Researcher: The target is a nucleotidyltransferase family protein from Actinomycetes, possibly just one domain of it, and the binder is a 64-residue minibinder.

Target: MTTGLLLAAGAGRRMGRPKALVEGWLAHAVATLAGCDDVVVVLGAQAEDARPLLDPFDVTVVVAADWDEGMGASLAAGLAHVAHGGATRCLVTLVDLPDVGSDVVARLLAEPDQPDVLARAAYDGVPGHPVLLGREHWAGVLAISVGDRGARDYLRDHPPTLVECGDLATGVDVDQ

Starting binder: MSEEEKLRKEFEEIVKKALKLLEKLGISKEQLEQIAEVVKHADLKGIKTFVESLEKRVEKKEKQ

Structure prediction before any mutation:
């Protein structure tokens, strides 16, 4: 069982607005996660304005009250919810990846359905998102990431399998 | 009390001490509750990665 976790809490400072409010981005990101068994969306900045955009979808919404403390806060809020269920894996993605489609997600989901899996999409050898976290990694990721914006430190110490997706997408995040 | 029950209580105490250490590092109460929830549902391997990652974080802080 795999839960898709969409992190959409940020204020979008370089864009001048929350990325969750960019037309089409939430709907697109949720649609890419359709291959997961369920979907959790983490909102933060202007969550009240973003929440109605999710009404057409069968998703669970979590609001990270401390979203401004960084990506680690959003991830903690999401994983705390996911941990209640029986999911073996959590596929973490971002709202600002408009050219990353369900085909990238499907390729990541083909990785072993094991609690120790650790994988991330790569685009022509450049690591990016989504990231696939087996259940055994969730607590360790949070021990490093929360309060110190450095989820990268966990993946440096625990190298993921790189799943090449350059034939499917560029994987470029949009911050302007 | 069985040997398994003693080991389980010892793990619980280690986790409680680890969460208190995160609190001293300035982690918010809400984030601590969220981390505790994830650890509560973790298996032994998940608890092991949690403790190892926390030890590494503390060592980094002490060098600063």
């Amino acid at each position: 069982m795999t839960t898709g976790l969409l992190l959409a809490a940020g204020a979008g400072r370089r864009m001048g607005r929350p990325k969750a409010l960019v037309e089409g981005w939430l709907a697109h990101a949720v649609a890419t996660l359709a291959g997961c068994d369920d979907v959790v969306v983490v909102l933060g900045a202007q969550a009240e304005d973003a929440r109605p955009l999710l009404d057409p979808f069968d998703v669970t919404v979590v609001v990270a009250a401390d979203w401004d403390e960084g990506m680690g806060a959003s991830l903690a809020a999401g994983l705390a919810h996911v941990a209640h269920g029986g999911a073996t894996r959590c596929l973490v993605t971002l709202v600002d990846l408009p050219d990353v489609g369900s085909d990238v997600v499907a390729r990541l989901l083909a990785e072993p359905d094991q609690p120790d899996v650790l994988a991330r999409a790569a685009y022509d050898g450049v690591p990016g998102h989504p990231v696939l976290l087996g259940r055994e990694h969730w607590a360790g990721v949070l021990a490093i990431s929360v309060g110190d914006r450095g989820a990268r430190d966990y993946l440096r110490d625990h190298p993921p399998t790189l799943v090449e997706c350059g034939d499917l997408a560029t994987g470029v995040d949009v911050d302007q | 009390m069985s040997e398994e029950e003693k080991l389980r209580k010892e793990f619980e105490e280690i986790v409680k001490k680890a969460l208190k250490l995160l609190e001293k590092l300035g982690i918010s109460k809400e984030q601590l509750e969220q981390i505790a929830e994830v650890v509560k549902h973790a298996d032994l391997k998940g608890i092991k990665t949690f403790v190892e990652s926390l030890e590494k974080r503390v060592e980094k802080k002490e060098k600063q």

What does the site look like?

Modeller: It is mostly helical. Target A73, A76, A77, L79, A80 and A83, together with W138, A139, G140, L142, A143, I144 and the loop residue V146, form a largely nonpolar surface. Around it lie H84 and the acidic D66, E69, E136 and D157. The binder meets it mainly with helices 2 and 3. All the structures and binding effects here come from computation, and none from laboratory measurement.

Researcher: The first step is E30→K. Binder E30, on helix 2, sits near the like-charged target D66. Is it something I'd regret ordering, binding-wise?

Modeller: Probably; predicted binding gets worse. Swapping repulsion for attraction looks sensible, but no reliable pose emerges, and the contacts don't explain the loss. The starting design remains the running best.

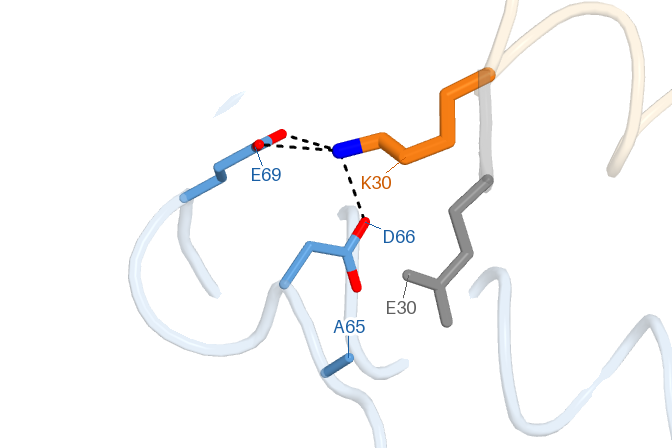
E30→K near target A65, D66 and E69, with the old side chain gray, the new one orange and target residues blue. In every panel, a dashed line is a polar contact in that particular model; the text counts only contacts that most of the models share.

Researcher: Also on helix 2, Q31 rests on target A73 and V146, and I35 on L142 and V146. Say what Q31→E with I35→R does to the interaction.

Modeller: It loosens the predicted interaction greatly, leaving the binder's placement uncertain. Arginine may be costly against nonpolar side chains, and glutamate may be repelled by target D66 and E69, but the two effects can't be separated.

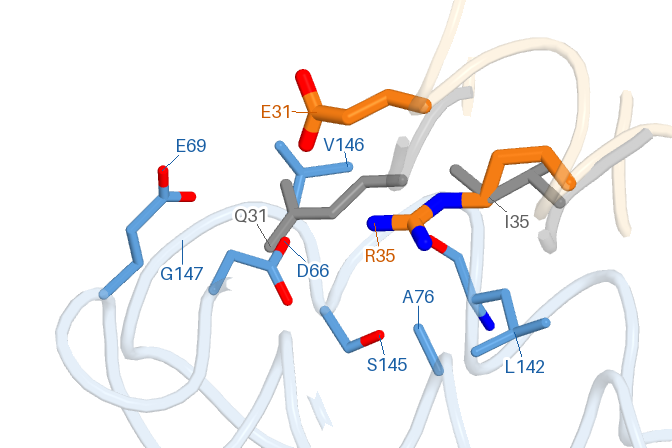
Q31→E and I35→R with target D66, E69, L142 and V146.

Researcher: Binder Q34 lies across target A76, A77 and A80, while E37 touches and hydrogen-bonds to H84. What happens to binding with Q34→L and E37→D?

Modeller: Predicted binding deteriorates sharply, with no dependable pose. Aspartate keeps the charge but may be too short to reach H84, and branched leucine may fit the alanines less well than flexible glutamine. Either could be responsible.

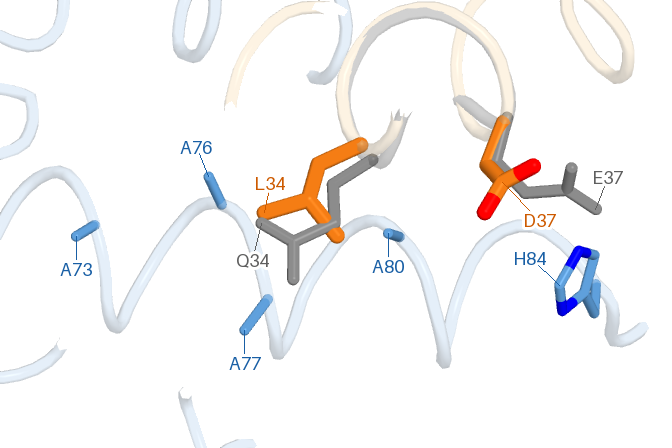
Q34→L and E37→D with target A76, A77, A80 and H84.

Researcher: Identify the impact of I35→R with E37→S, which replace the binder's contact with target L142 and V146 and its hydrogen-bond partner for H84.

Modeller: Computed binding strength falls steeply, and the complex is poorly defined. Serine probably can't reach H84, and arginine again puts charge on a nonpolar patch. Both pairs containing I35→R fare badly, which is suggestive but doesn't isolate it.

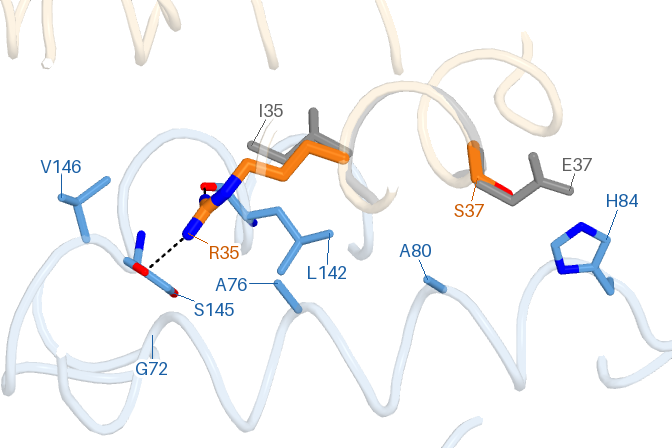
I35→R and E37→S with target H84, L142 and V146.

Researcher: On helix 3, T49 hydrogen-bonds to the backbone of target E136, and F50 covers A139 and A143. Would I regret ordering T49→S with F50→Q?

Modeller: Probably; predicted binding gets much worse, without a trustworthy pose. Serine retains a hydroxyl, so I suspect the loss of the aromatic ring over those alanines, though the mutations come together.

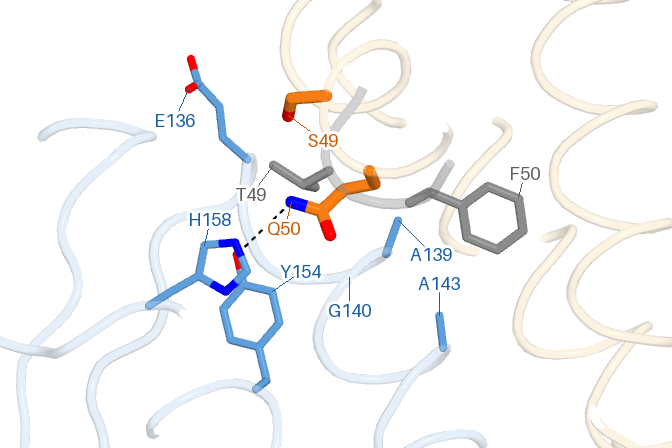
T49→S and F50→Q with target E136, A139, G140 and A143.

Researcher: Binder S53 nestles against target G140 and I144 and hydrogen-bonds to the G140 backbone. Say what S53→N does alongside E37→L, at the H84 contact.

Modeller: The modelled interaction loosens a great deal, and no clear arrangement appears. Leucine's side chain cannot hydrogen-bond to H84, and asparagine may be too large so near the target backbone. Their shares are unknown.

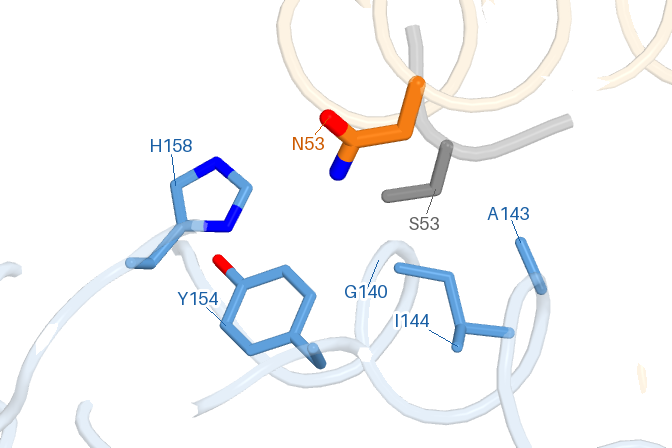
S53→N with target G140, A143 and I144.

Researcher: What happens to binding when the binder carries only S53→Y at that spot beside target G140 and I144?

Modeller: Binding is expected to deteriorate badly, and the pose is unresolved. A glycine on a target helix lets a partner approach closely, so this position likely needs a small side chain. That would fit the asparagine result too.

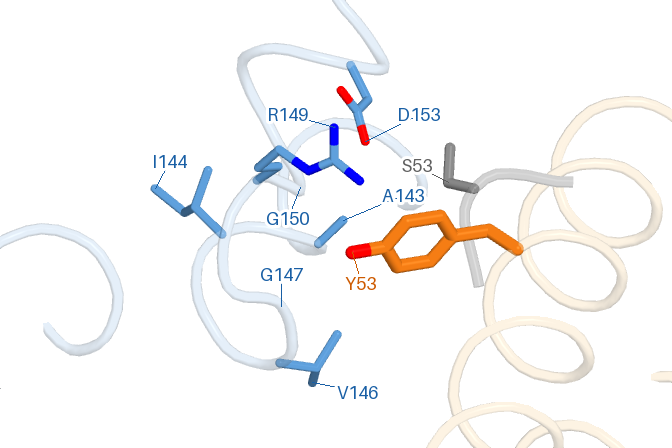
S53→Y with target A143, I144, V146 and D153.

Researcher: Binder H41, on helix 2, leans on target A83 and H84. Identify the impact of H41→N.

Modeller: Predicted binding strength decreases, with no firm placement. Asparagine remains polar but lacks histidine's ring, whose flat face may be what suits those residues. The starting design is still the running best.

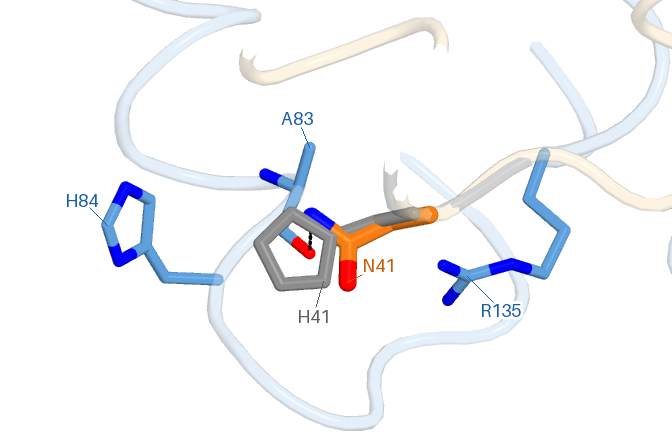
H41→N with target A83, H84 and R135.

Researcher: Binder V38 sits among target L79, A80, W138, A139 and L142. Is V38→S a mutation I'd regret ordering?

Modeller: Probably; computed binding is far worse, and no convincing complex forms. Valine appears to fill a hydrophobic hollow between target helices. Serine would leave it partly empty and bury a hydroxyl in nonpolar surroundings.

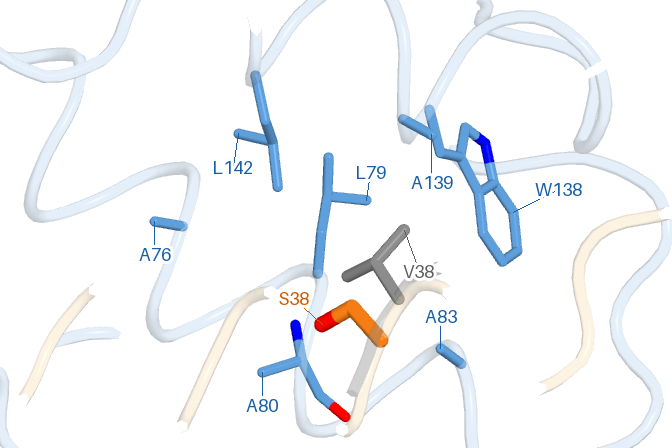
V38→S, laid onto the earlier design's pose, with target L79, A80, W138, A139 and L142.

Researcher: Say what V38→Y does in that same hollow, paired with Q31→V at the contact with target A73 and V146.

Modeller: It loosens the predicted interaction severely, and the binder finds no settled position. Tyrosine may overfill the space that serine underfills, although Q31→V could also contribute.

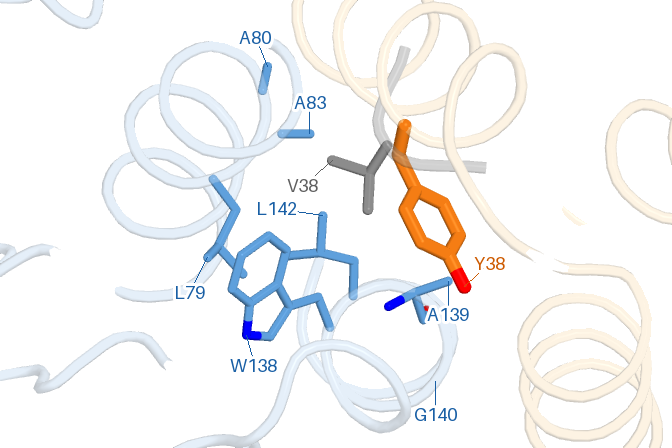
V38→Y, laid onto the earlier design's pose, with target L79, A80, W138, A139 and L142.

Researcher: What happens to binding with Q31→K alone, replacing the glutamine against target A73 and V146?

Modeller: Binding probably deteriorates, and the predicted pose is unreliable. Target D66 and E69 are nearby, yet positive charge helps no more here than at binder position 30. A long, charged side chain may be awkward between A73 and V146.

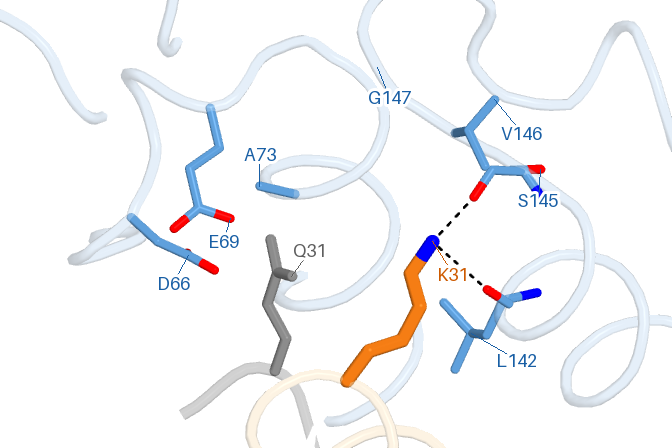
Q31→K with target D66, E69, A73 and V146.

Researcher: Binder K45, early in helix 3, rests against target E136. Identify the impact of K45→P.

Modeller: Modelled binding strength drops heavily, with no credible pose. Proline removes the long, positive side chain beside an acidic residue and restricts the backbone, so lost contact and altered helix geometry are both plausible causes.

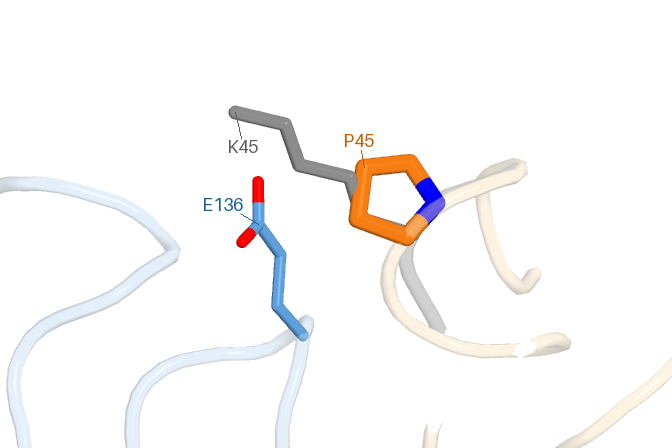
K45→P with target E136.

Researcher: Would I regret ordering Q34→I by itself, where the binder's glutamine spans target A76, A77 and A80?

Modeller: Probably; predicted binding gets much worse, and the placement is in doubt. As the earlier leucine pair hinted, an alanine surface doesn't guarantee that a hydrophobic residue fits. Isoleucine's bulk near the backbone may keep the helices apart.

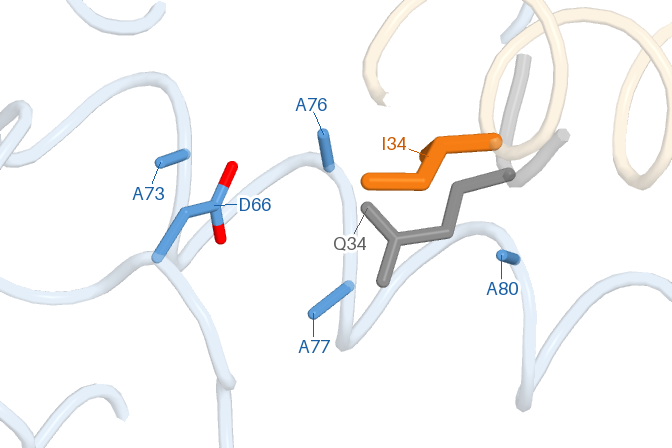
Q34→I with target A73, A76, A77 and A80.

Researcher: Say what Q34→A with H41→K does, changing the binder's contacts with that alanine stretch and with target A83 and H84.

Modeller: It loosens the predicted interaction, and the pose shifts. Binder A34 touches target A80 and L142. K41 hydrogen-bonds to the backbone of A83, H84 and G85, but presses against the like-charged R135. Binder I27 and I35 pick up target A143 and Q31 bonds to the L142 backbone, while the I27–V146, S28–D66 and Q31–A73 contacts disappear. The new contacts apparently don't repay those losses and the repulsion, so neither mutation is kept.

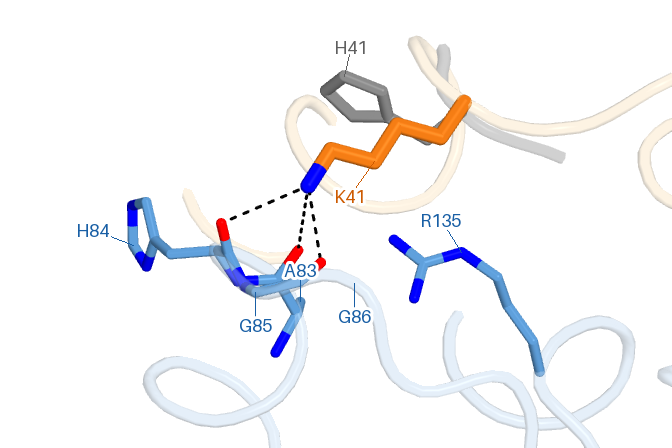
H41→K, with the old binder laid onto the new pose, beside target A83, H84, G85 and R135.

Researcher: What happens to binding with E37→F and F50→Q, replacing the hydrogen bond to target H84 and the ring over A139 and A143?

Modeller: Predicted binding deteriorates greatly, without a well-defined complex. Each mutation reverses the character of a contact, one from polar to nonpolar and the other the opposite way. Both chemistries may matter, though neither position is changed alone.

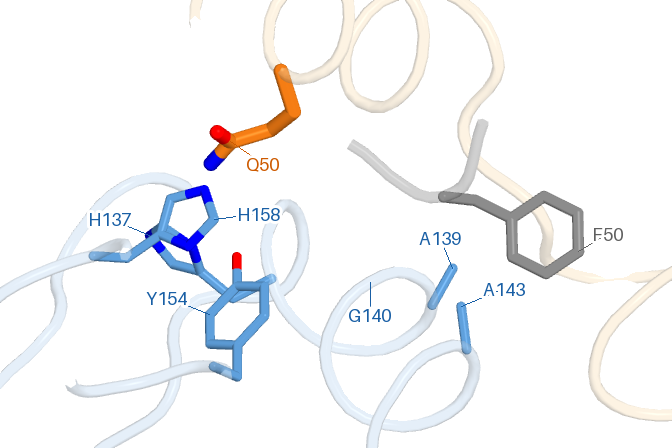
F50→Q, laid onto the earlier design's pose, with target A139, G140 and A143.

Researcher: Binder L54, on helix 3, only grazes target A143. Identify the impact of L54→Y.

Modeller: Predicted binding strength increases greatly, making this the running best. Y54 itself still just brushes A143, while binder T49 gains a hydrogen bond to the backbone of target G140. Direct contact hardly explains the gain. The larger ring may help seat helix 3 or support the binder's own packing.

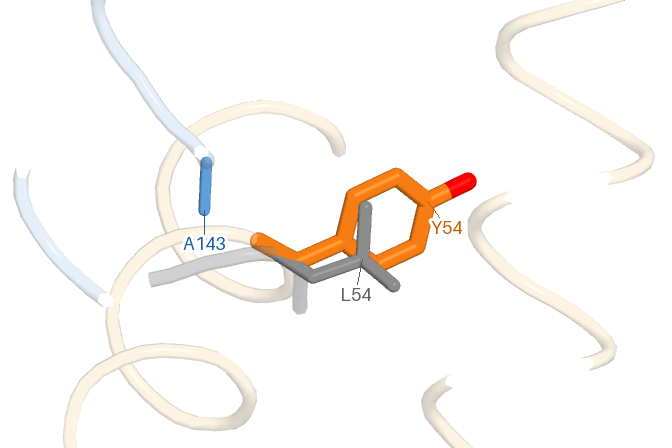
L54→Y with target A143.

Researcher: With Y54 in place, binder I35 lies on target L142 and V146, and K56 on D157. Would I regret ordering I35→L with K56→L?

Modeller: Probably; binding is predicted to be far worse than for the running best, with no secure pose. Leucine at 56 removes a positive charge beside an aspartate, and at 35 it changes the shape offered to the nonpolar patch. Either could matter, and both are dropped.

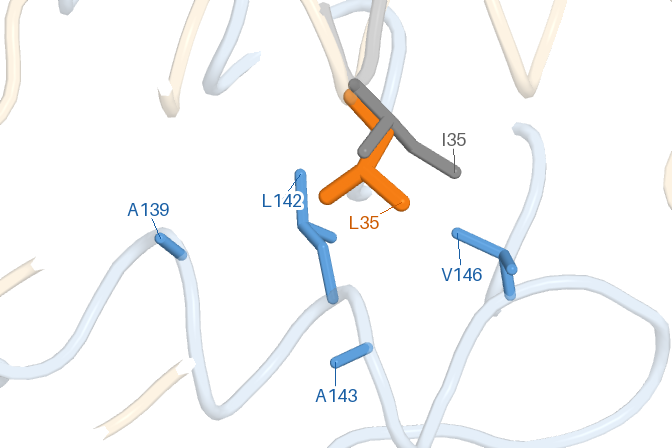
I35→L with target A139, L142, A143 and V146.

Researcher: In the running best, Q31 hydrogen-bonds to target D66 and E69 and lies against D66 and A73. K60, on helix 3, forms a salt bridge with target D153 but is near the like-charged R156. Say what Q31→T with K60→E does to the interaction.

Modeller: It tightens the predicted interaction, and both mutations join Y54 in the running best. T31 only skims the target, and E60 makes no lasting contact. Meanwhile, binder L22 gains target V146, and S28 hydrogen-bonds to E69 through side chain and backbone. The shorter threonine may let that region settle closer, and removing lysine may relieve repulsion from R156, but neither can be credited alone.

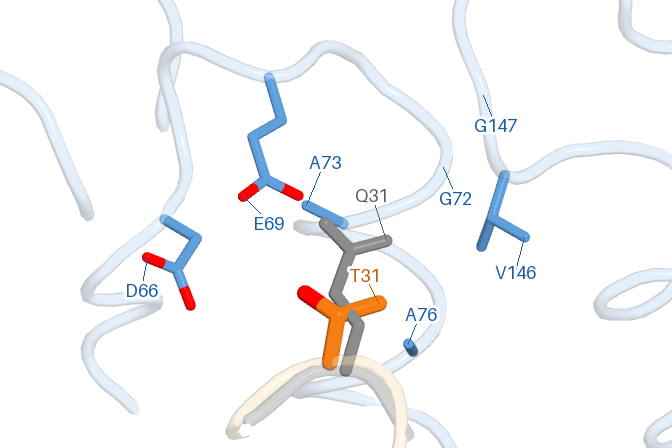
Q31→T with target D66, E69, A73 and V146.

Researcher: Binder H41 still leans on target A83 and H84, and E52, on helix 3, lightly touches H158. What happens to binding with H41→I and E52→L?

Modeller: Computed binding deteriorates sharply. I41 keeps A83 but loses H84, and L52 has no persistent target contact. Binder E37 stops packing against H84 and L22 loses V146, although T31 gains hydrogen bonds to D66 and R57 reaches I144. Weaker packing around H84 is a plausible cause, consistent with the other replacements of H41, but E52→L may contribute. The running best stands.

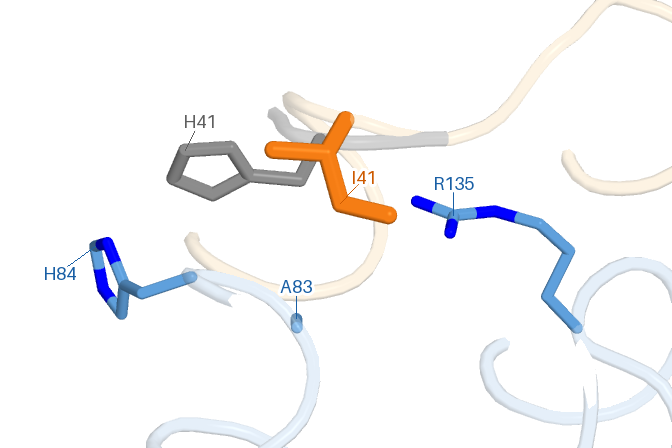
H41→I with target A83, H84 and R135.

Researcher: Which design is best overall, and what does this target want?

Modeller: The best carries Q31→T, L54→Y and K60→E. It is predicted to bind far better than the start, with a confidently modelled interface.

Final binder: MSEEEKLRKEFEEIVKKALKLLEKLGISKETLEQIAEVVKHADLKGIKTFVESYEKRVEEKEKQ

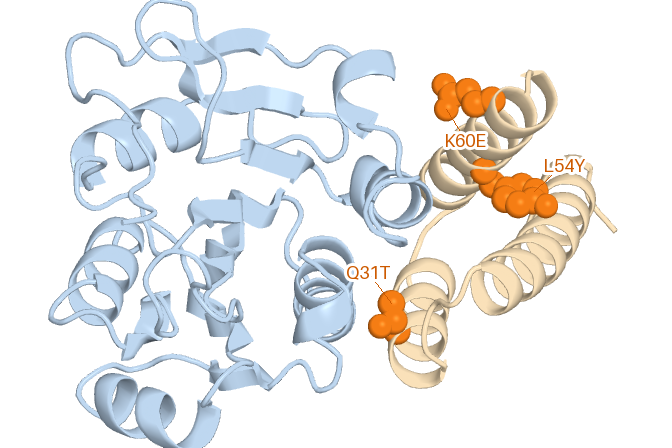
The whole final complex, with the target pale blue, the binder pale orange and the side chains that differ from the start as orange spheres.

Modeller: The predictions favor a closely fitted nonpolar center: valine at binder position 38 in the hollow by target L79, W138 and L142, isoleucine at 35 against L142 and V146, and phenylalanine at 50 over A139 and A143. Binder L22 and I27 also cover V146. Flexible Q34 suits the target's alanine stretch, and small S53 suits the close approach to G140.

Around that center, they favor keeping binder E37 and H41 at target H84, K45 by E136 and K56 by D157, along with hydrogen bonds from S28 to D66 and E69 and from T49 and R57 to the target backbone. Tyrosine at 54 gives the largest predicted gain despite little direct contact, and T31 and E60 are favored as a pair. The support for binder positions 35, 37, 49, 50 and 56 comes only from paired mutations.

They argue against polar or oversized residues in the central hollow, bulk at 53, branched hydrophobic residues at 34, proline at 45, replacing H41, and adding lysine at 30 or 31 simply because the target is acidic nearby.